Student: What are the two sequences?

Tutor: The target is a response regulator transcription factor from Hyphomicrobiales, possibly just one domain of it: MAEALRHDRQRRVDDRERKELRLLAESLTPREMDVLRGVARGLLNKQIAYELGITEITVKMHRSSAGRKLKSVSVADMVRKVELLS

The starting design is a 92-residue minibinder: PPSLLVARVVARLVKRVAEADGIDADDPEYEDLARFIIKGVLSYVEENGGPAALPDEENLDEWFDEIDPLEDLGEFSEELIDEILDYVRRNQ

The two are predicted to dock like this:
């Protein structure tokens, strides 16, 4: 009984977090999402740039913008958020 | 008003990157790119004692790869950023 109630409460908290994250993600561009997917795979900015056919400077710009939009505080936090959105 | 040297360096970097990446001036990404570069150059100038610290044209691309434009880098007025952006758009 108590174990099931704790599990249910945690699931509702996770669902609220996912909904909030989806609202933030509505402002992401397709290119920003492409860059975030590269980050989640563990690619370096240079590797992301190569795969997308753009400059590393533009990758950095998209990464910075996406991180601000998602309110990300670290690379690990960014990866976690990308996984929640998928 | 912004330093003309700052504005010229920014305009040159935006042109190079936008051309390399096929970002048209009407693309929403163009303004995002320009603002990113503006903040990076302004932060560099502030940290290095003024516009005279900016590299010559031959070294601009390599120098720019060294800028790390984080959101918590110095705060600049929207008026200053907008003035530089206007210069960039007129000088592409």
């Amino acid at each position: 009984m108590a174990e099931a109630l704790r599990h249910d409460r945690q699931r509702r908290v996770d669902d609220r977090e996912r909904k909030e994250l989806r609202l933030l993600a509505e402002s992401l561009t397709p290119r920003e999402m492409d860059v975030l997917r590269g980050v989640a795979r563990g690619l370096l900015n240079k590797q992301i740039a190569y795969e997308l056919g753009i400059t590393e400077i533009t990758v950095k710009m998209h990464r910075s913008s996406a991180g601000r939009k998602l309110k990300s505080v670290s690379v690990a936090d960014m990866v976690r958020k990308v996984e929640l959105l998928s | 008003p912004p330093s003309l040297l700052v504005a010229r360096v920014v305009a040159r970097l935006v042109k190079r990157v936008a051309e390399a990446d096929g970002i048209d001036a009407d693309d929403p990404e163009y303004e995002d790119l320009a603002r990113f570069i503006i903040k990076g150059v302004l932060s560099y100038v502030e940290e290095n004692g003024g516009p005279a610290a900016l590299p010559d044209e031959e070294n601009l691309d390599e120098w720019f790869d060294e800028i790390d434009p984080l959101e918590d880098l110095g705060e600049f007025s929207e008026e200053l950023i907008d003035e530089i952006l206007d210069y960039v758009r007129r000088n592409q």

Student: Where do they meet?

Tutor: On a mostly helical patch of the target around Ile54 to Ser64. The binder's first helix supplies Val17 and Asp21, its second Glu29, Asp32 and Phe36, and its third Phe64. All structures and binding outcomes here are computed, not measured.

Student: The first candidate is Phe36Met/Phe64Trp. Phe36 rests on the target's Lys60, Met61 and Ser64, and Phe64 on Ile57. How does it fare?

Tutor: Predicted affinity is lower. Met36 reaches Ile57 but loses Ser64, and Trp64 only grazes Ile57. The phenyl rings may simply fit better, though either swap could be responsible.

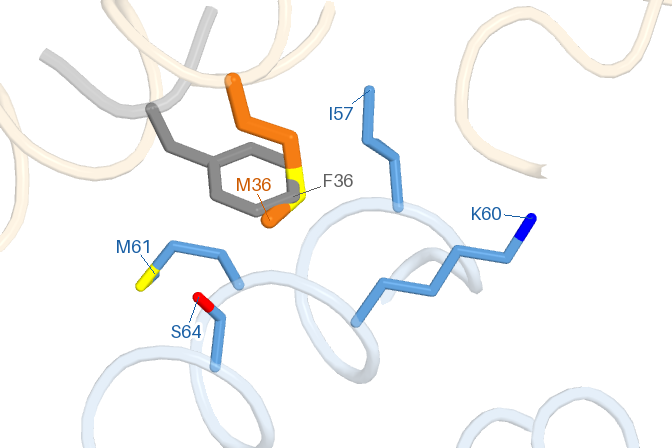
Phe36Met beside target Ile57, Lys60, Met61 and Ser64, with the old side chain gray, the new one orange and target residues blue. Each close-up shows one of several predicted models, with close polar atoms joined by dashes; the description keeps to bonds found in a majority of the models.

Student: What about Glu29Lys/Leu33Pro? Glu29 hydrogen-bonds to the target's His62, while Leu33 brushes Thr58 and Met61.

Tutor: That is predicted to be severely damaging, and no reliable binding arrangement emerges. Proline lacks the amide hydrogen a helix needs, so it may distort the second helix. The charge reversal could also contribute.

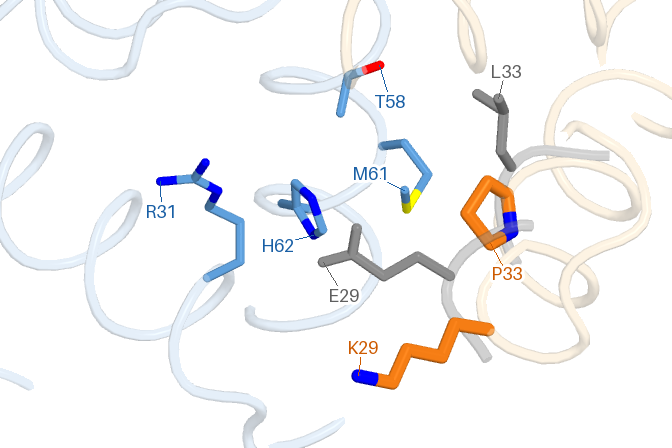
Glu29Lys/Leu33Pro laid onto the earlier pose, near target Arg31, Thr58, Met61 and His62.

Student: Leu33Phe/Glu71Asp changes that lightly touching leucine again, plus a loop residue with no lasting target contact.

Tutor: Predicted affinity falls sharply, leaving the placement uncertain. A rigid ring at 33 might crowd the interface, but there are no dependable contacts to check.

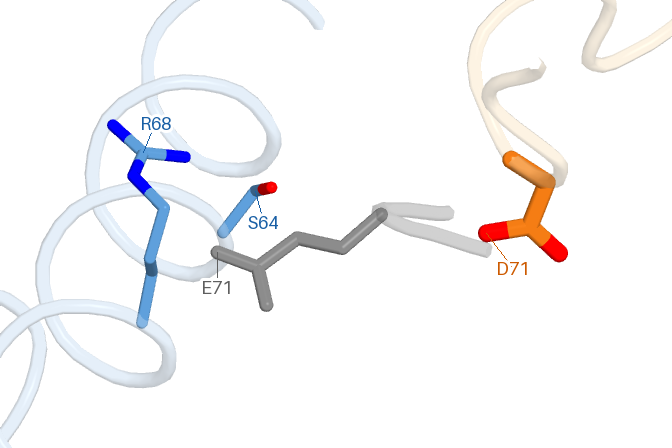
Glu71Asp laid onto the earlier pose, near target Ser64 and Arg68.

Student: And Asp32Ile/Phe36Leu/Phe64Val? Asp32 lies against the target's Met61, and the phenylalanines cover Ile57, Lys60, Met61 and Ser64.

Tutor: It is expected to reduce affinity greatly, with no convincing complex. All three replacements are hydrophobic, so greasiness alone seems insufficient. Shrinking both rings probably leaves gaps.

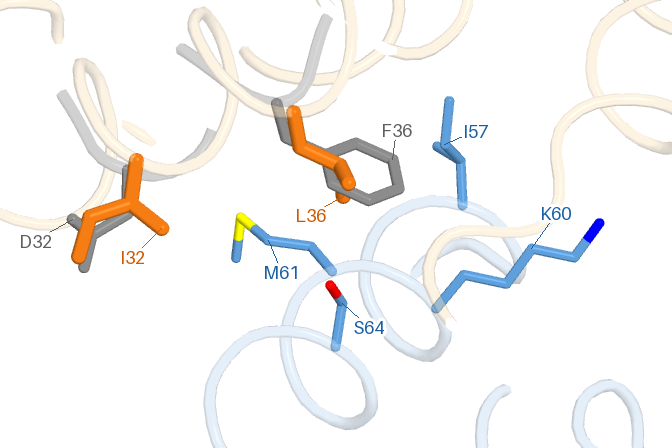
Phe36Leu and Asp32Ile near target Ile57, Lys60, Met61 and Ser64.

Student: Glu29Met/Asp32Glu alters the residues touching the target's His62 and Met61, respectively. What happens?

Tutor: It is predicted to be tolerated, with little change, so the starting design remains the running best. Met29, Glu32 and Leu33 all contact Met61, but the His62 hydrogen bond goes, and the binder's Glu32 nears the target's own Glu32. Gains and losses may cancel.

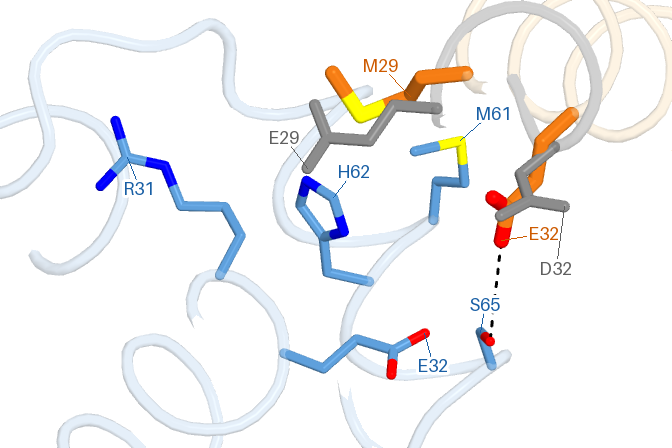
Glu29Met/Asp32Glu near target Glu32, Met61, His62 and Ser65.

Student: Then comes Glu29Arg/Phe36Ser/Glu71Tyr, replacing the partner of target His62, the ring over Met61 and the free loop glutamate.

Tutor: Predicted affinity is far lower, and the binder has no trustworthy position. Serine cannot cover what phenylalanine did, a plausible cause, although three swaps share the result.

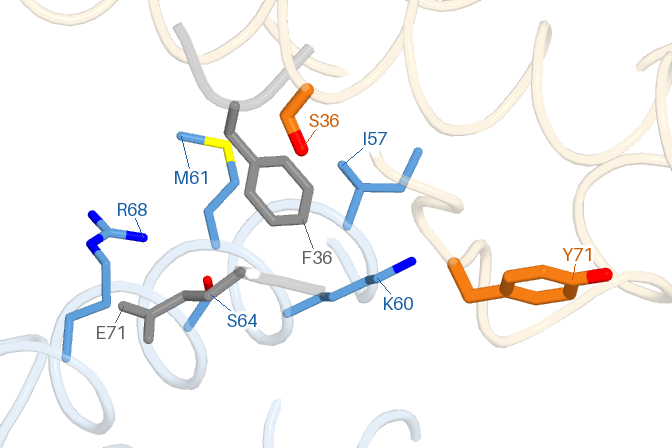
Phe36Ser and Glu71Tyr near target Lys60, Met61, Ser64 and Arg68.

Student: How about Val17Ser/Asp21Ser/Asp32Glu? Val17 touches the target's Ile57, and Asp32 its Met61. Asp21 sits against Ile54 and hydrogen-bonds to Thr58 and to both the backbone and side chain of Thr55.

Tutor: This is predicted to diminish binding. Yet both serines hydrogen-bond to those threonines, and Glu32 bonds to Ser65. Neutral hydroxyls may be weaker partners than a carboxylate. Repulsion could matter too, as binder Glu32 and Asp65 approach target Glu32 and Glu56.

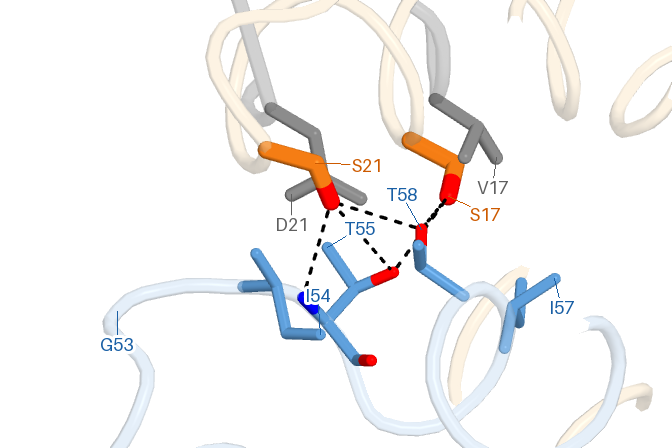
Asp21Ser and Val17Ser beside target Ile54, Thr55, Ile57 and Thr58.

Student: Asp21Ser/Glu29Leu/Asp65Trp changes the partners of the target's threonines and His62, plus an aspartate with no steady contact.

Tutor: Predicted affinity drops steeply, and the binder shifts. Ser21 merely skims Thr55 and Ile57, Leu29 has no stable partner, and Trp65 settles on Ile57. The bulky newcomer may pull the binder away from a weakened polar anchor.

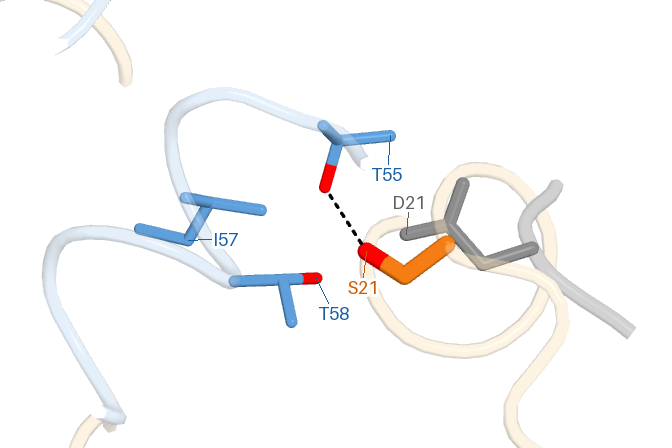
Asp21Ser with the old binder laid onto the new pose, near target Thr55, Ile57 and Thr58.

Student: What of Leu33Ala/Phe64Trp? The leucine grazes target Thr58 and Met61, and the phenylalanine meets Ile57.

Tutor: The pair is predicted to be damaging. Trp64 keeps Ile57 and Ala33 faintly touches Met61, but Glu29, Asp32 and Phe36 each lose some packing. Perhaps the second helix sits less snugly.

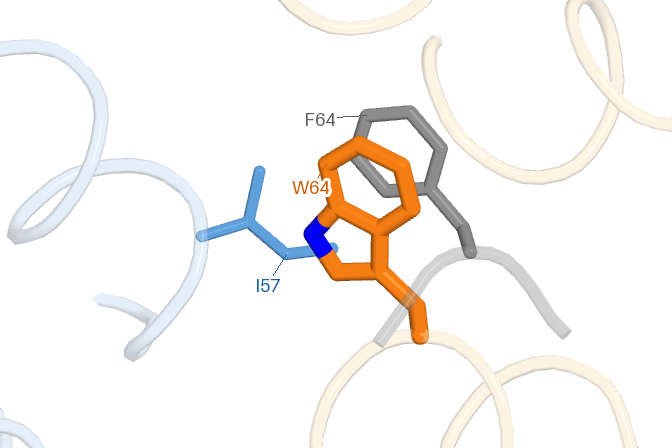
Phe64Trp beside target Ile57.

Student: Leu33Tyr/Glu71Gly enlarges the same leucine and strips the side chain from the contact-free loop position.

Tutor: Predicted affinity is lower. Tyr33 presses on the target's Thr58 and Met61, but Glu29 loses His62 and Asp32 loses Met61. The ring may gain contact at its neighbours' expense, and glycine may loosen the loop.

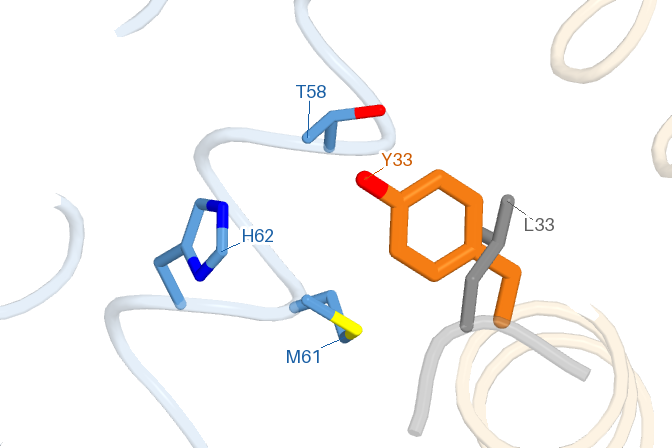
Leu33Tyr near target Thr58, Met61 and His62.

Student: Now Val17Thr/Glu29Leu/Glu71Val. Val17 contacts the target's Ile57, Glu29 bonds to His62, and Glu71 has no regular partner.

Tutor: This is predicted to boost binding, and it becomes the running best. Thr17 touches both Thr55 and Ile57, while Leu29 only brushes Met61 and His62. Asp32 loosens from Met61, but Leu33 settles against it, and Phe64's backbone hydrogen-bonds to Lys60. Threonine keeps valine's branched shape while adding polarity, which may suit this threonine-lined spot. No swap can be credited alone.

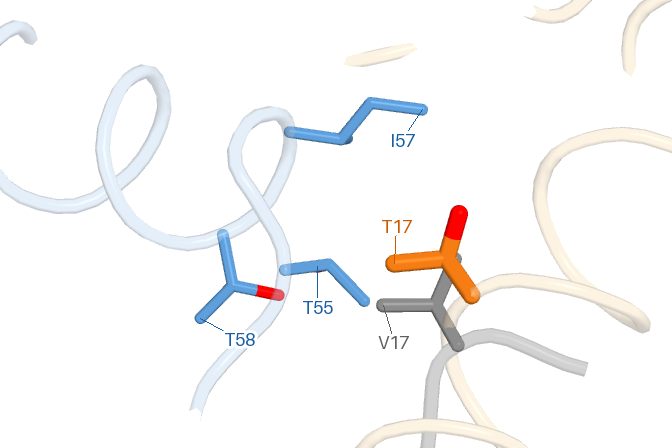
Val17Thr beside target Thr55, Ile57 and Thr58.

Student: On that background, what does Phe36Asn/Phe64Leu/Leu70Ala do? The rings cover the target's Ile57, Lys60, Met61 and Ser64, and Leu70 lies on Val75 and Met78.

Tutor: It is predicted to be highly damaging, with no credible docking. Three hydrophobic side chains shrink or turn polar together, probably removing too much buried surface.

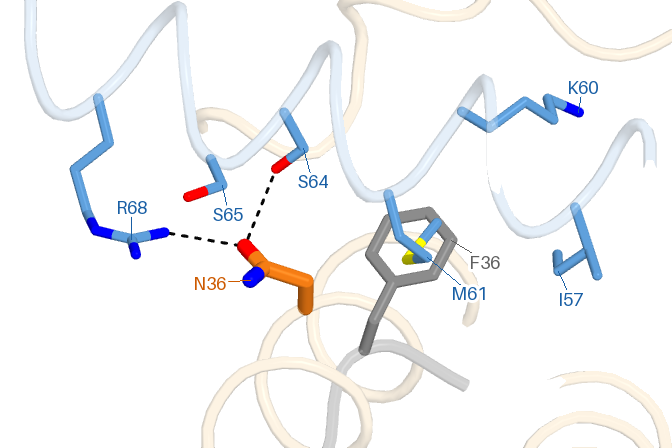
Phe36Asn near target Ile57, Lys60, Met61 and Ser64.

Student: And Leu5Arg/Leu70Asp? Leu5 makes no steady target contact, and Leu70 is the loop residue against Val75 and Met78.

Tutor: Predicted affinity rises, making this the running best. Asp70 gives up Met78, keeps Val75 and forms a salt bridge with the target's Arg63. That charge pairing is the likely reason, since Arg5 has no stable target contact, though an indirect effect from it remains possible.

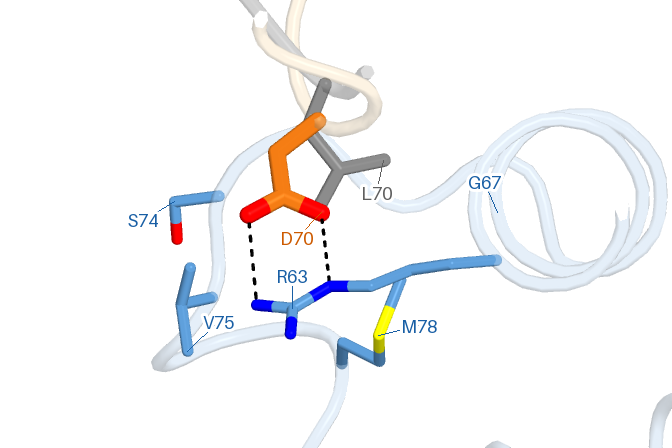
Leu70Asp near target Arg63, Val75 and Met78.

Student: What about Thr17Phe/Ile67Gln/Pro69Ser? Thr17 touches the target's Ile57, Ile67's backbone bonds to Lys60, and Pro69 nestles against Lys60, Arg63 and Ser64.

Tutor: Predicted affinity is much lower. Phe17 contacts Thr55 and Ile57, and Gln67 keeps the backbone bond. However, Ser69 scarcely reaches Lys60, and Phe64 loses its bond to that lysine. Proline probably provided both packing and loop rigidity.

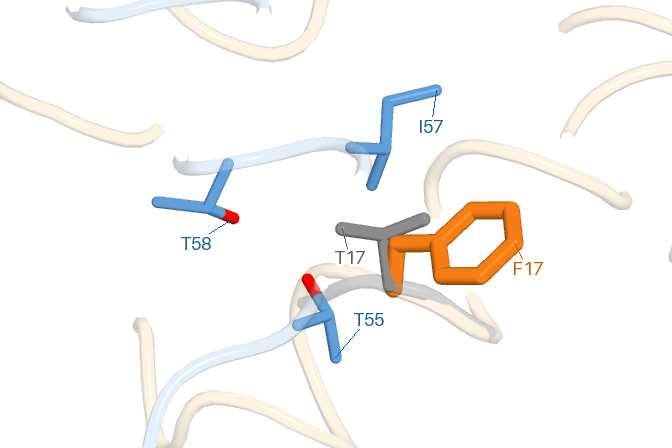
Thr17Phe beside target Thr55, Ile57 and Thr58.

Student: Leu29Glu/Val41Thr restores the original glutamate where leucine skims target Met61 and His62. Val41 has no steady target contact.

Tutor: Predicted affinity is about the same, so the running best stands. Glu29 regains the His62 hydrogen bond, and it and Asp32 touch Met61, while Thr41 adds no contact. That bond seems to be optional.

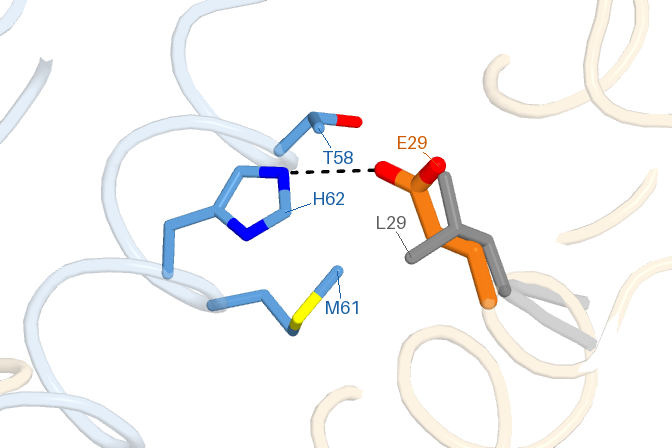
Leu29Glu near target Thr58, Met61 and His62.

Student: Consider Ala20Met/Leu29Arg/Pro69Trp. Ala20 grazes the target's Thr55, Leu29 grazes Met61 and His62, and Pro69 fits against Lys60, Arg63 and Ser64.

Tutor: The combination is expected to reduce affinity drastically, and no binding mode is dependable. Tryptophan may overfill proline's niche. Every candidate with a positive charge at 29 has also lost its pose, though always alongside other drastic swaps.

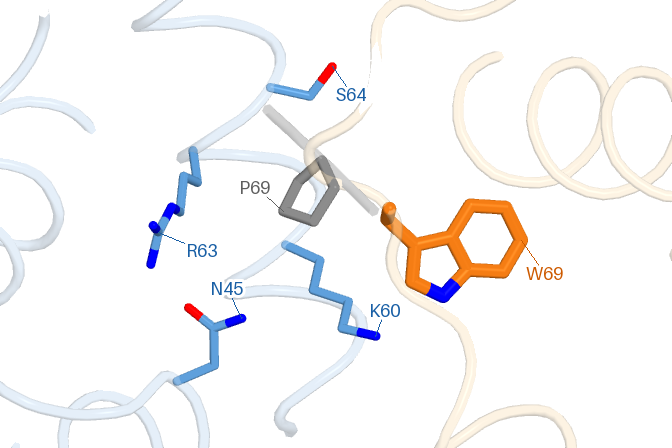
Pro69Trp laid onto the earlier pose, near target Asn45, Lys60, Arg63 and Ser64.

Student: Ile23Val/Asp32Phe involves two faint contacts, with the target's Thr58 and Met61, respectively.

Tutor: Predicted affinity falls a long way. Val23 loses Thr58, Phe32 still hardly meets Met61, and Leu29 moves against that methionine. These small changes don't explain such a large drop.

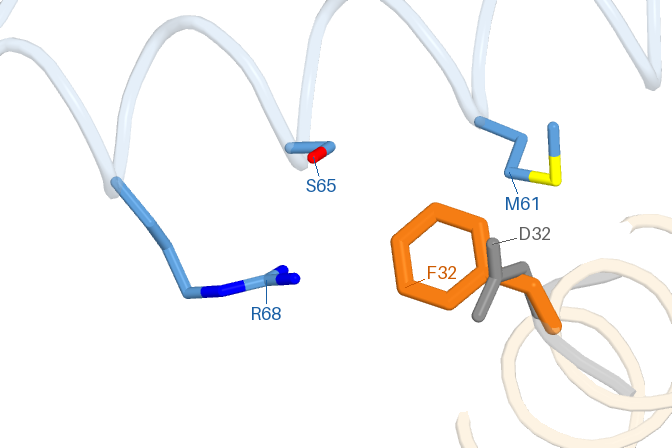
Asp32Phe near target Met61, Ser65 and Arg68.

Student: And Ser43Ala/Ile67Pro/Glu83Ala? Of these, only Ile67 steadily contacts the target, through its backbone bond to Lys60.

Tutor: It is predicted to diminish binding greatly. Pro67 loses that bond, as does Phe64, and neither alanine makes contact. Binder Glu66 gains a salt bridge to Lys60, apparently without compensating. Proline may bend the loop so that its backbone no longer meets the lysine.

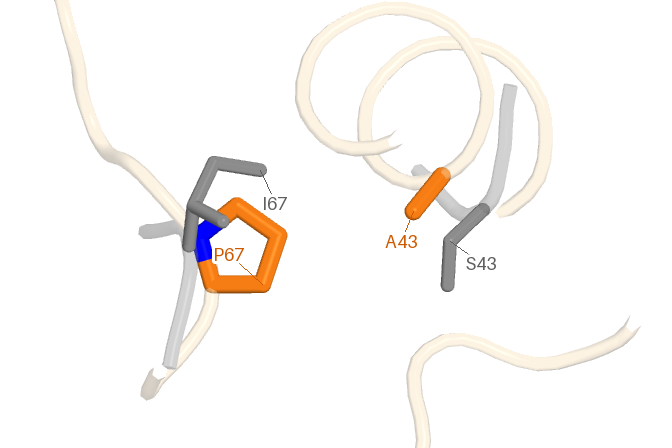
Close-up of Ile67Pro and Ser43Ala, with no target residue near enough to be drawn.

Student: Which design is best overall?

Tutor: The one carrying Leu5Arg/Val17Thr/Glu29Leu/Leu70Asp/Glu71Val. Its predicted affinity is far higher than the starting design's, and its interface is modelled with confidence: PPSLRVARVVARLVKRTAEADGIDADDPLYEDLARFIIKGVLSYVEENGGPAALPDEENLDEWFDEIDPDVDLGEFSEELIDEILDYVRRNQ

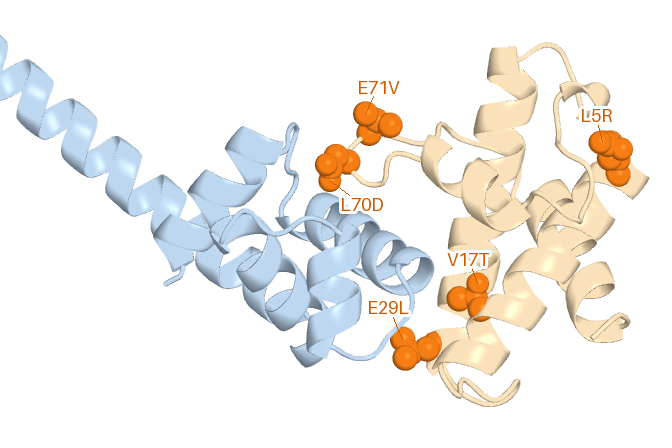
The whole final complex, with the target pale blue, the binder pale orange and side chains that differ from the start as orange spheres.

Student: So what does this target want from a binder?

Tutor: The predictions favor a closely fitted hydrophobic centre over the target's Ile57 and Met61, built from the binder's Phe36, Phe64, Leu33 and Ile37, with a small branched residue such as threonine at 17. On one side, they favor Asp21 hydrogen-bonding to target Thr55 and Thr58. On the other, they favor a loop with Pro69 for packing and Asp70 to pair with Arg63, while the backbone at binder positions 64 and 67 holds Lys60. Position 29 accepts glutamate, leucine or methionine.

They disfavor replacing either phenylalanine or Pro69, resizing Leu33, or introducing serine at 21, proline at 33 or 67, or a positive charge at 29. Those swaps all came in combinations, so each warning is an inference.